The binder, an antibody Fv, covers a stretch of β-sheet and the adjoining loops on a ubiquitin-like domain-containing protein from Caenorhabditis. This surface is largely acidic on one side and hydrophobic on the other.

Target sequence: MSTPVPSPMDPLNRIIINVEGLGNFAEKYLFHPDLSIAKLLIRVACDLGRPLEHLCFMFNGIVIEGTETPNELGIKYDDEIEVILIYKRPVAIK

Starting design: VH: DVQLQESGPSLVKPSQTLSLTCSVTGDSIRRGRWSWIRKFPGNRLEYMGYVARRGRTYYNPSLKSRISITRDTSKNQYYLDLNSVTTEDTATYYCANLSKYYWGQGTLVTVSA VL: DIVLTQSPATLSVTPGNSVSLSCRASQSVRFFLHWYQQKSHESPRLLIKYTYQLESGIPSRFSGSGSGTDFTLSINSVETEDFGMYFCQQRYNRSYTFGGGTKLEIK

A model of the two together, with the target as the first chain:
């Protein structure tokens, strides 16, 4: 409670990005804000034990396509990304 | 378990500010997006906006000059202020988290002279 | 804003019969479409998330289908507890919008 707030910037200019979703998943990631966010998404998929194609990520309610950087998305230190699980759609049966 | 409870006046006069509080128990508002939604007579639902981590906000453009959503993480509460109300703002107001699918019970606010 | 148009506005059905409720979006929302049920004086209850994912505790007679702009909520063998309002909601972008609703009522 009385401890100082940690520095918002890593000496290598990395930021903390929070990823939450799928009920109980909540993890913190150090990530360089000018790298392709795809590398972060792959790490999250690995940590979840799910193929990346089963997951969708959103920042501020906007889908992350995977080609962006945190800076391009406007992600700042300690911001939060939501991860959601997608399934294949059922085939329509008549 | 998680509960969201709206509180505030049930009657507001035109041109005044409608102010509501959402009290959250069982989860922390420090994370996620915490929203206000309203349901008009006739069952039309309107998303009003959210407040999120770092105090980030989003407001429905139809309300942008009149709405403010703020939070107090030490009280685990977030707030709606809607300025310059008219009778068209009469609705049931819900606090909600649409990522975790939490909804409050709703509170009817009537705007009437 | 993405407009969600639900049809029909009212659907009268005899319990035991099956129904389909339509939700159409003014532009693609991909699979980011949820279905809610709301009974009088209650908060909305999530039924289906992301087009077809049945929420825990929801009976399997509910199912969802569609993609992009055209979505359907299906209820097989409607039970008396199913009567009420049904809303679709998109979360493709942060300007979340809701459909106008379909009232499911007893015939």

All structures and binding outcomes here are predictions, with no measured affinity behind them. Numbering is sequential along each chain, and residues not marked heavy-chain or light-chain are the target's.

In the starting design, which is the first lead, heavy-chain arginines meet the acidic E20, D78, D79, E80 and E82. Light-chain aromatics cover C56, V63, I84 and I86, and both chains approach the loop around N60.

With light-chain F31L, in CDR-L1, predicted affinity rises. The phenylalanine lies against I86, while the leucine touches both I86 and K88, so a branched side chain may fit this edge of the hydrophobic patch better. Light-chain R94 also gains a backbone hydrogen bond with G61. This mutant becomes the current lead.

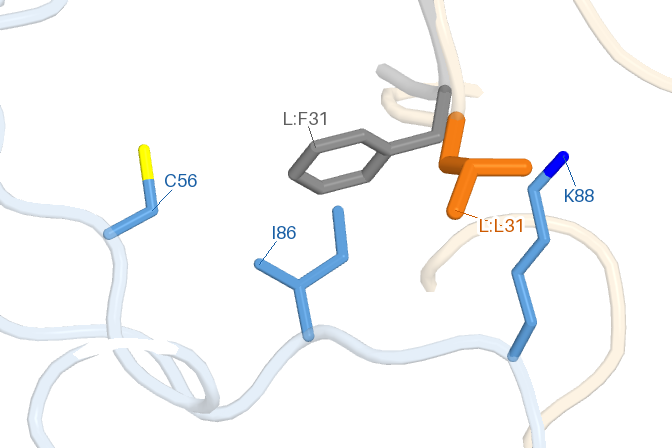
Light-chain F31L beside target C56, I86 and K88, with the old side chain gray, the new one orange and target residues blue. In every panel, a dashed line is a polar contact in that particular model; some don't hold up in repeat predictions, and the text doesn't count them.

Combining heavy-chain R54K with light-chain R30E + Y50L makes predicted affinity fall sharply, and no reliable binding pose emerges. In the current lead, heavy-chain R54 pairs with D79 and bonds to the Y77 backbone, light-chain Y50 covers I84 and I86, and light-chain R30 grazes E65. Lysine offers fewer hydrogen bonds, leucine less surface, and glutamate a charge that could repel E65. Any of these might contribute, and none is kept.

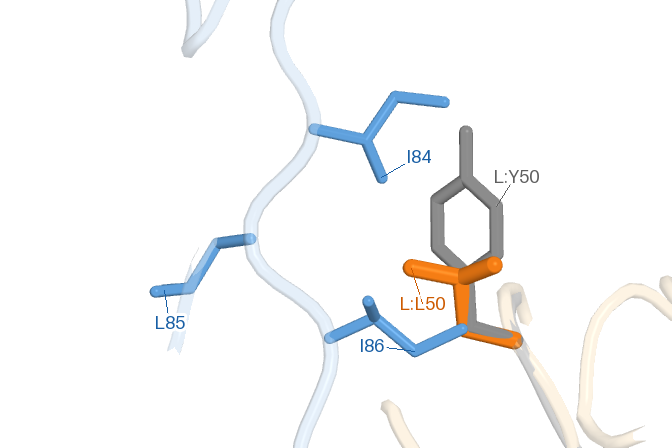
Light-chain Y50L, laid onto the earlier design's pose, with target I84, L85 and I86.

Predicted affinity falls with light-chain N93Q, in CDR-L3. The asparagine only brushes G61, and the longer glutamine finds no lasting contact. Neighboring light-chain R94 loses its backbone bond with G61, a possible cost that a new salt bridge from light-chain R30 to E65 apparently does not repay. The current lead stays.

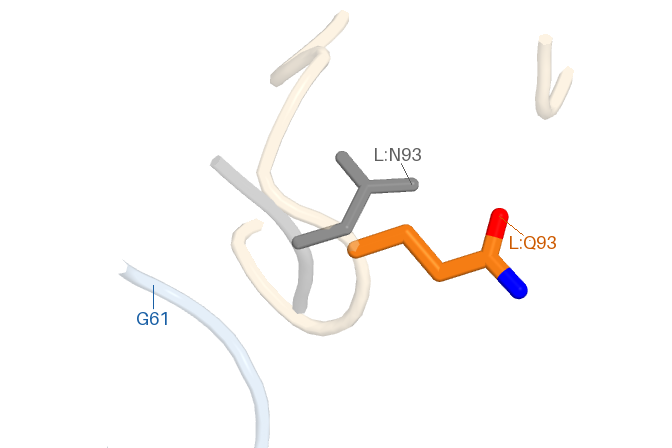
Light-chain N93Q near target G61.

Heavy-chain G32R + R53L with light-chain Y52S brings a large fall in predicted affinity and is dropped. The mutant has no dependable pose, so only the old contacts offer clues. Heavy-chain G32 bonds to E80 through its backbone, where a bulky residue may not fit. Leucine cannot reproduce the salt bridge from heavy-chain R53 to D78, and serine lacks the ring that light-chain Y52 rests against Y87 and K88.

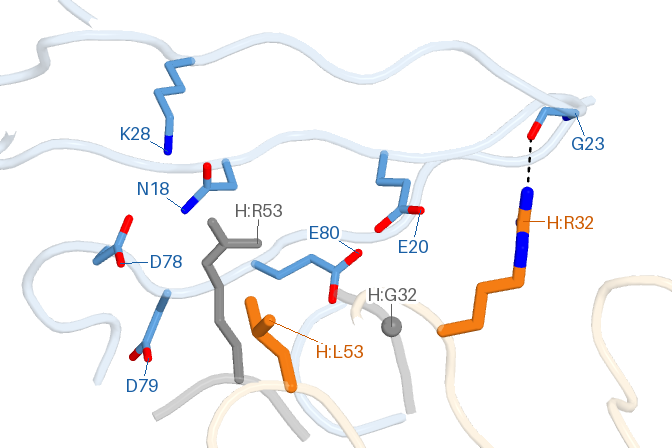
Heavy-chain R53L + G32R among target N18, E20, G23, K28, D78, D79 and E80.

For heavy-chain S99N with light-chain Y50M + Y92W, predicted affinity falls steeply, and the binder cannot be placed with confidence. The edits replace a small hydrogen-bond partner of E82, the ring over I84 and I86, and a tyrosine skimming M58, G61 and V63. Crowding or poorer packing could be responsible, but the effects cannot be separated. Nothing carries forward.

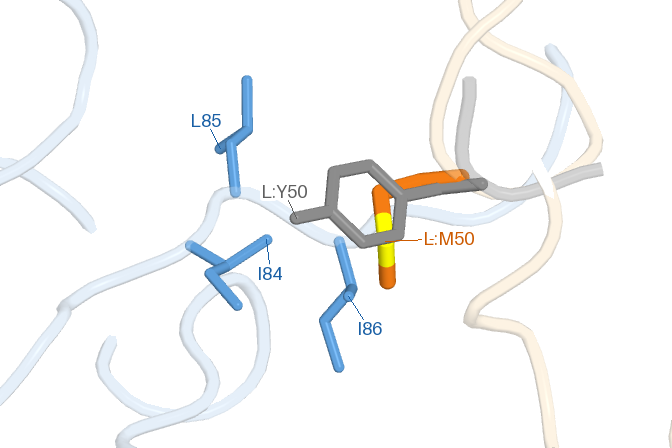
Light-chain Y50M beside target I84, L85 and I86.

Heavy-chain R53Y alone, in CDR-H2, causes a large fall in predicted affinity and leaves the pose uncertain. The arginine forms a salt bridge with D78, hydrogen-bonds to that residue's backbone and to N18, and lies against E80. A flexible, positive side chain seems to suit this acidic site better than a neutral ring, despite the nearby K28. The arginine stays.

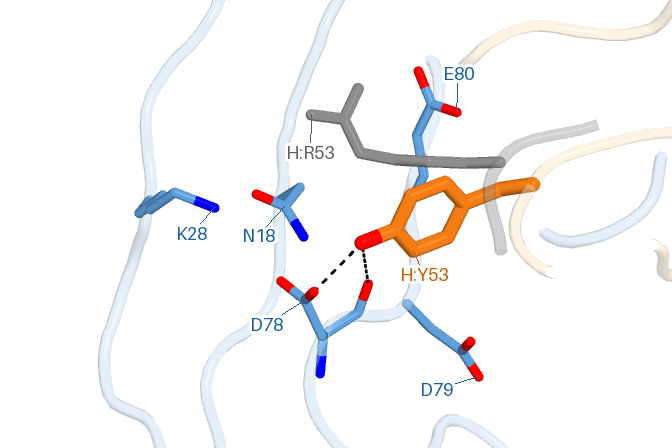
Heavy-chain R53Y with target N18, K28, D78, D79 and E80.

When heavy-chain G55D joins light-chain F32M + N93Q, predicted affinity rises. The methionine keeps the phenylalanine's contacts with C56 and M58, though here not those with V63 and I86. Neither the aspartate nor the glutamine holds a target contact, and light-chain R94 trades its backbone bond with G61 for a bond to the N60 backbone. These contacts do not explain the gain, which comes despite an edit that was unfavorable alone. All three edits enter the current lead.

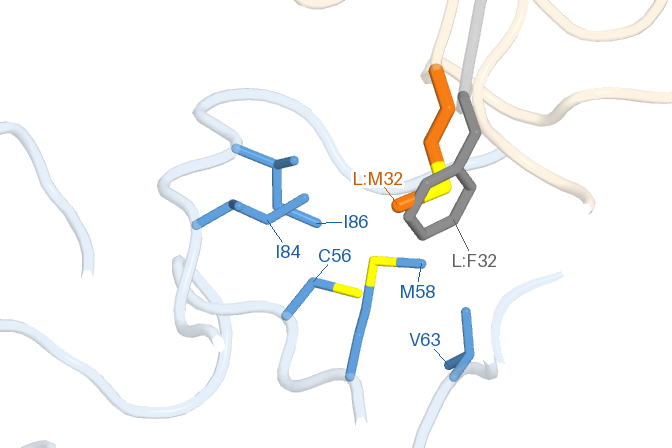
Light-chain F32M with target C56, M58, V63, I84 and I86.

Predicted affinity rises with heavy-chain Y50F, in CDR-H2. The tyrosine hydrogen-bonds to the side chain and backbone of N60, whereas phenylalanine simply rests against it. Light-chain R94 also loses contacts with N60, and heavy-chain K100 loses a salt bridge with E20. The gain is hard to trace to contacts, but it suggests that the hydroxyl is dispensable here. The edit is kept.

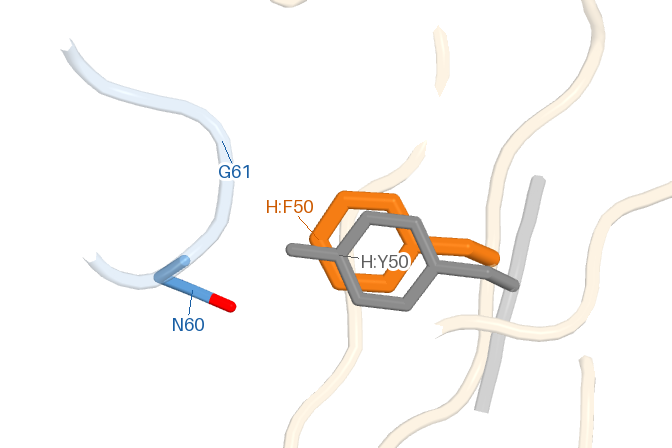
Heavy-chain Y50F next to target N60 and G61.

Heavy-chain R33A with light-chain L31F + Y50D sends predicted affinity far down, with no trustworthy pose. Alanine cannot form the arginine's salt bridge with E82, and phenylalanine undoes the earlier favorable edit beside I86 and K88. Aspartate would put a charge against I84 and I86, plausibly a heavy cost, though it is not tested alone. The current lead is unchanged.

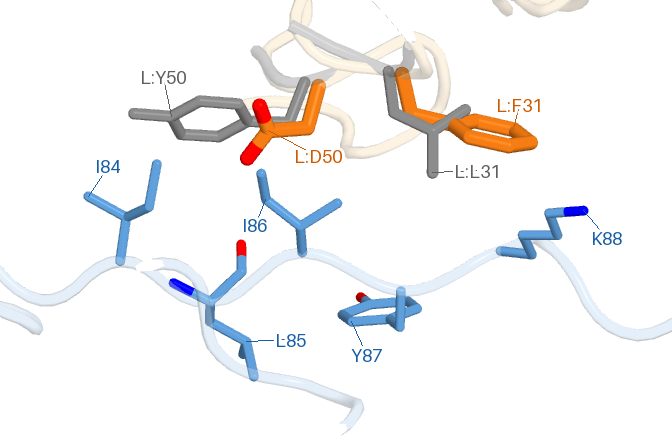
Light-chain L31F + Y50D, laid onto the earlier design's pose, with target I84, L85, I86, Y87 and K88.

With heavy-chain R53Y and light-chain R30L + Y50I, predicted affinity falls. Heavy-chain Y53 hydrogen-bonds to D78 and touches D79, but the arginine's salt bridges with D78 and E80 are gone, and heavy-chain R31 shifts from E20 toward D78. Light-chain I50 still covers I84 and I86, while light-chain L30 loses a faint contact with V63 and E65. The lost charge is a likely contributor, given the earlier result for heavy-chain R53Y alone. The mutant is set aside.

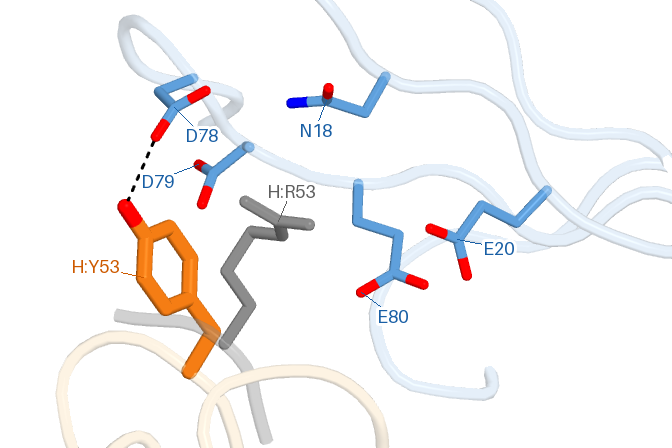
Heavy-chain R53Y among target N18, E20, D78, D79 and E80.

Heavy-chain R33Q + F50Y + A52S gives a rise in predicted affinity. The glutamine gives up the salt bridge with E82 and only skims N60 and G61, the restored tyrosine hydrogen-bonds to N60 again, and the serine brushes E80. Light-chain R94 regains its hydrogen bond to N60 and its backbone bond with G61. A better-anchored N60 loop may help, but since removing the same hydroxyl was favorable earlier, the tyrosine cannot take the credit alone. This mutant is now the current lead.

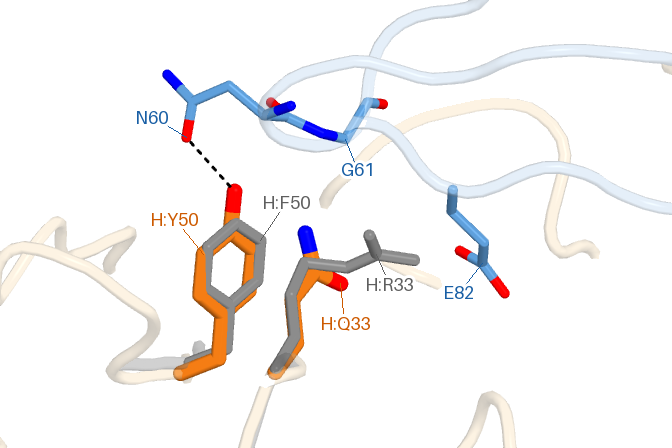
Heavy-chain R33Q + F50Y with target N60, G61 and E82.

Heavy-chain K100R, in CDR-H3, leaves predicted affinity about level. The lysine has no persistent target contact in the current lead, while arginine reaches the backbone of G23. That peripheral bond seems to add little, or is offset by heavy-chain R31 packing less against E20. The lysine is retained.

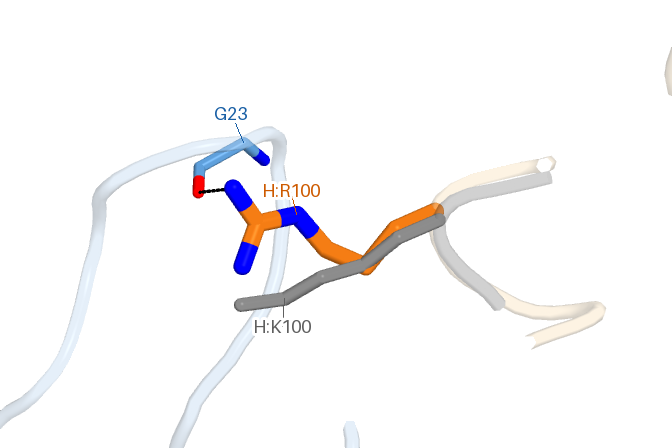
Heavy-chain K100R near target G23.

Predicted affinity is essentially unchanged by heavy-chain Y101F. Neither ring makes steady contact with the target, which fits the neutral result, although heavy-chain S99 loses its hydrogen bond to E82. The edit is not adopted.

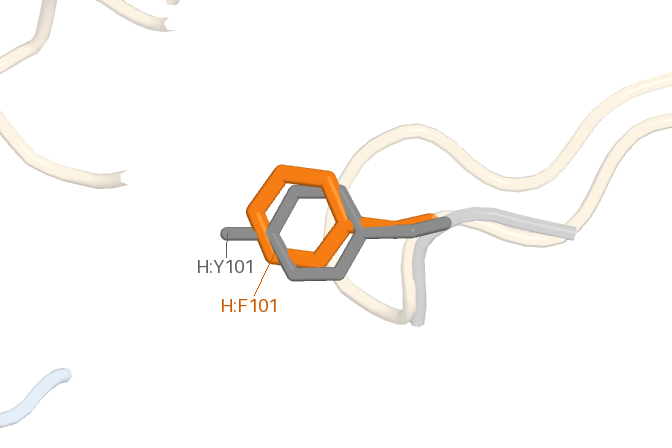
Heavy-chain Y101F, with no target residue close enough to be drawn.

Under heavy-chain Y50K + R54F and light-chain Y96G, predicted affinity falls a long way, and no convincing pose remains. The edits remove the ring that bonds to N60, the arginine that engages K76, Y77 and D79, and a tyrosine grazing G61. Phenylalanine cannot balance the charge of D79, and glycine might leave a gap between the binder's loops. All three are discarded.

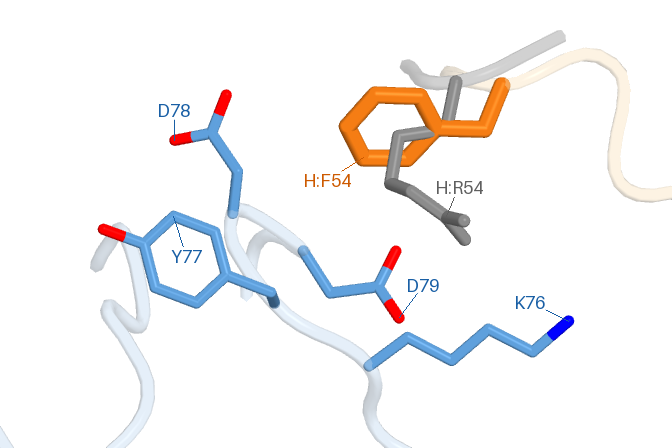
Heavy-chain R54F beside target K76, Y77, D78 and D79.

Heavy-chain R54D with light-chain L31A + Y92R produces a large fall in predicted affinity. The aspartate turns a salt bridge with D79 into a meeting of like charges, and the alanine loses K88 and scarcely reaches I86. Light-chain R92 exchanges packing on V63 for a salt bridge with E65. That new pair probably cannot offset the repulsion and lost packing, and the current lead stands.

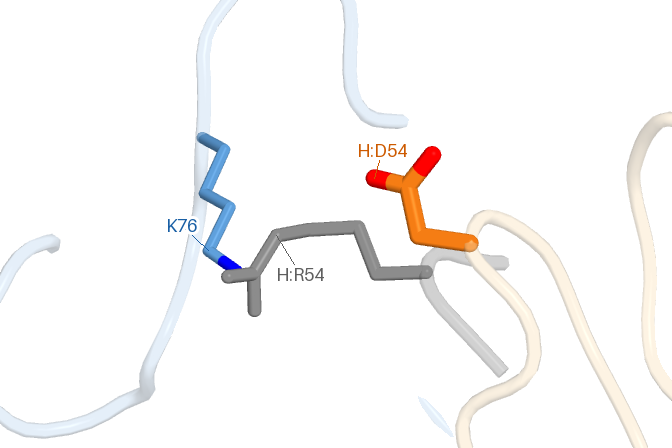
Heavy-chain R54D near target K76, with the old binder laid onto the new pose.

Predicted affinity falls for heavy-chain Y50I with light-chain R30G + Y92F. Isoleucine loses the tyrosine's hold on N60, glycine removes the salt bridge with E65, and light-chain R94 loses its bonds to the N60 and G61 backbone. Light-chain F92 still lies against V63, so the other two edits are the likelier causes. New bonds from heavy-chain Q33 to E82 and heavy-chain R53 to E80 seem insufficient, and the mutant is not kept.

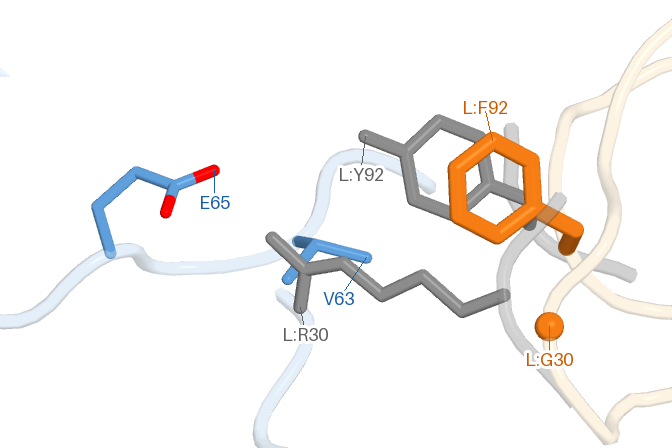
Light-chain Y92F + R30G with target V63 and E65.

The best design overall therefore carries heavy-chain R33Q + A52S + G55D and light-chain F31L + F32M + N93Q. Its predicted affinity is far above that of the start, and its interface is modelled with confidence.

Final design: VH: DVQLQESGPSLVKPSQTLSLTCSVTGDSIRRGQWSWIRKFPGNRLEYMGYVSRRDRTYYNPSLKSRISITRDTSKNQYYLDLNSVTTEDTATYYCANLSKYYWGQGTLVTVSA VL: DIVLTQSPATLSVTPGNSVSLSCRASQSVRLMLHWYQQKSHESPRLLIKYTYQLESGIPSRFSGSGSGTDFTLSINSVETEDFGMYFCQQRYQRSYTFGGGTKLEIK

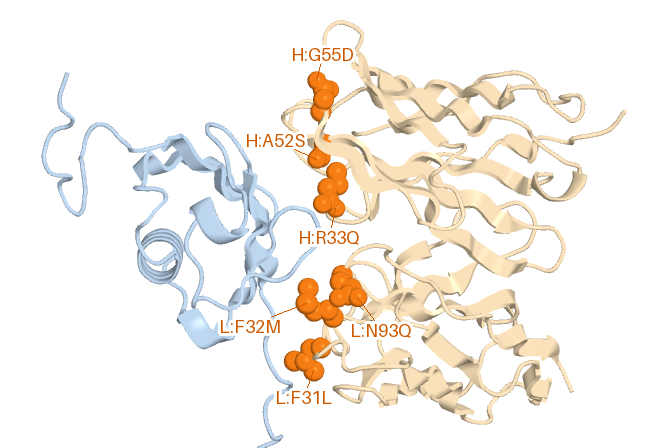
The final complex, with the target pale blue, the binder pale orange and side chains that differ from the start as orange spheres.

On the acidic side, the predictions favor arginine at heavy-chain 53 and 54, facing D78 and D79. The evidence is clearest at heavy-chain 53, where a single edit isolates the effect. The best design also pairs heavy-chain R31 with E20, heavy-chain R56 with D79 and light-chain R91 with E82, while heavy-chain R33 can be given up, at least alongside other edits.

Over the hydrophobic patch, they favor leucine at light-chain 31, against I86 and K88, and accept methionine at light-chain 32, against C56, M58, V63 and I86. Tyrosine is the safest choice at light-chain 50, over I84 and I86, although its replacements all come with other edits. At the N60 loop, they favor an aromatic ring at heavy-chain 50, supported by light-chain R94.

The changes to avoid are those associated with falls in predicted affinity: removing positive charge near D78 and D79, placing acids beside D79, E65 or the isoleucines, and shrinking the side chains that cover I84 and I86.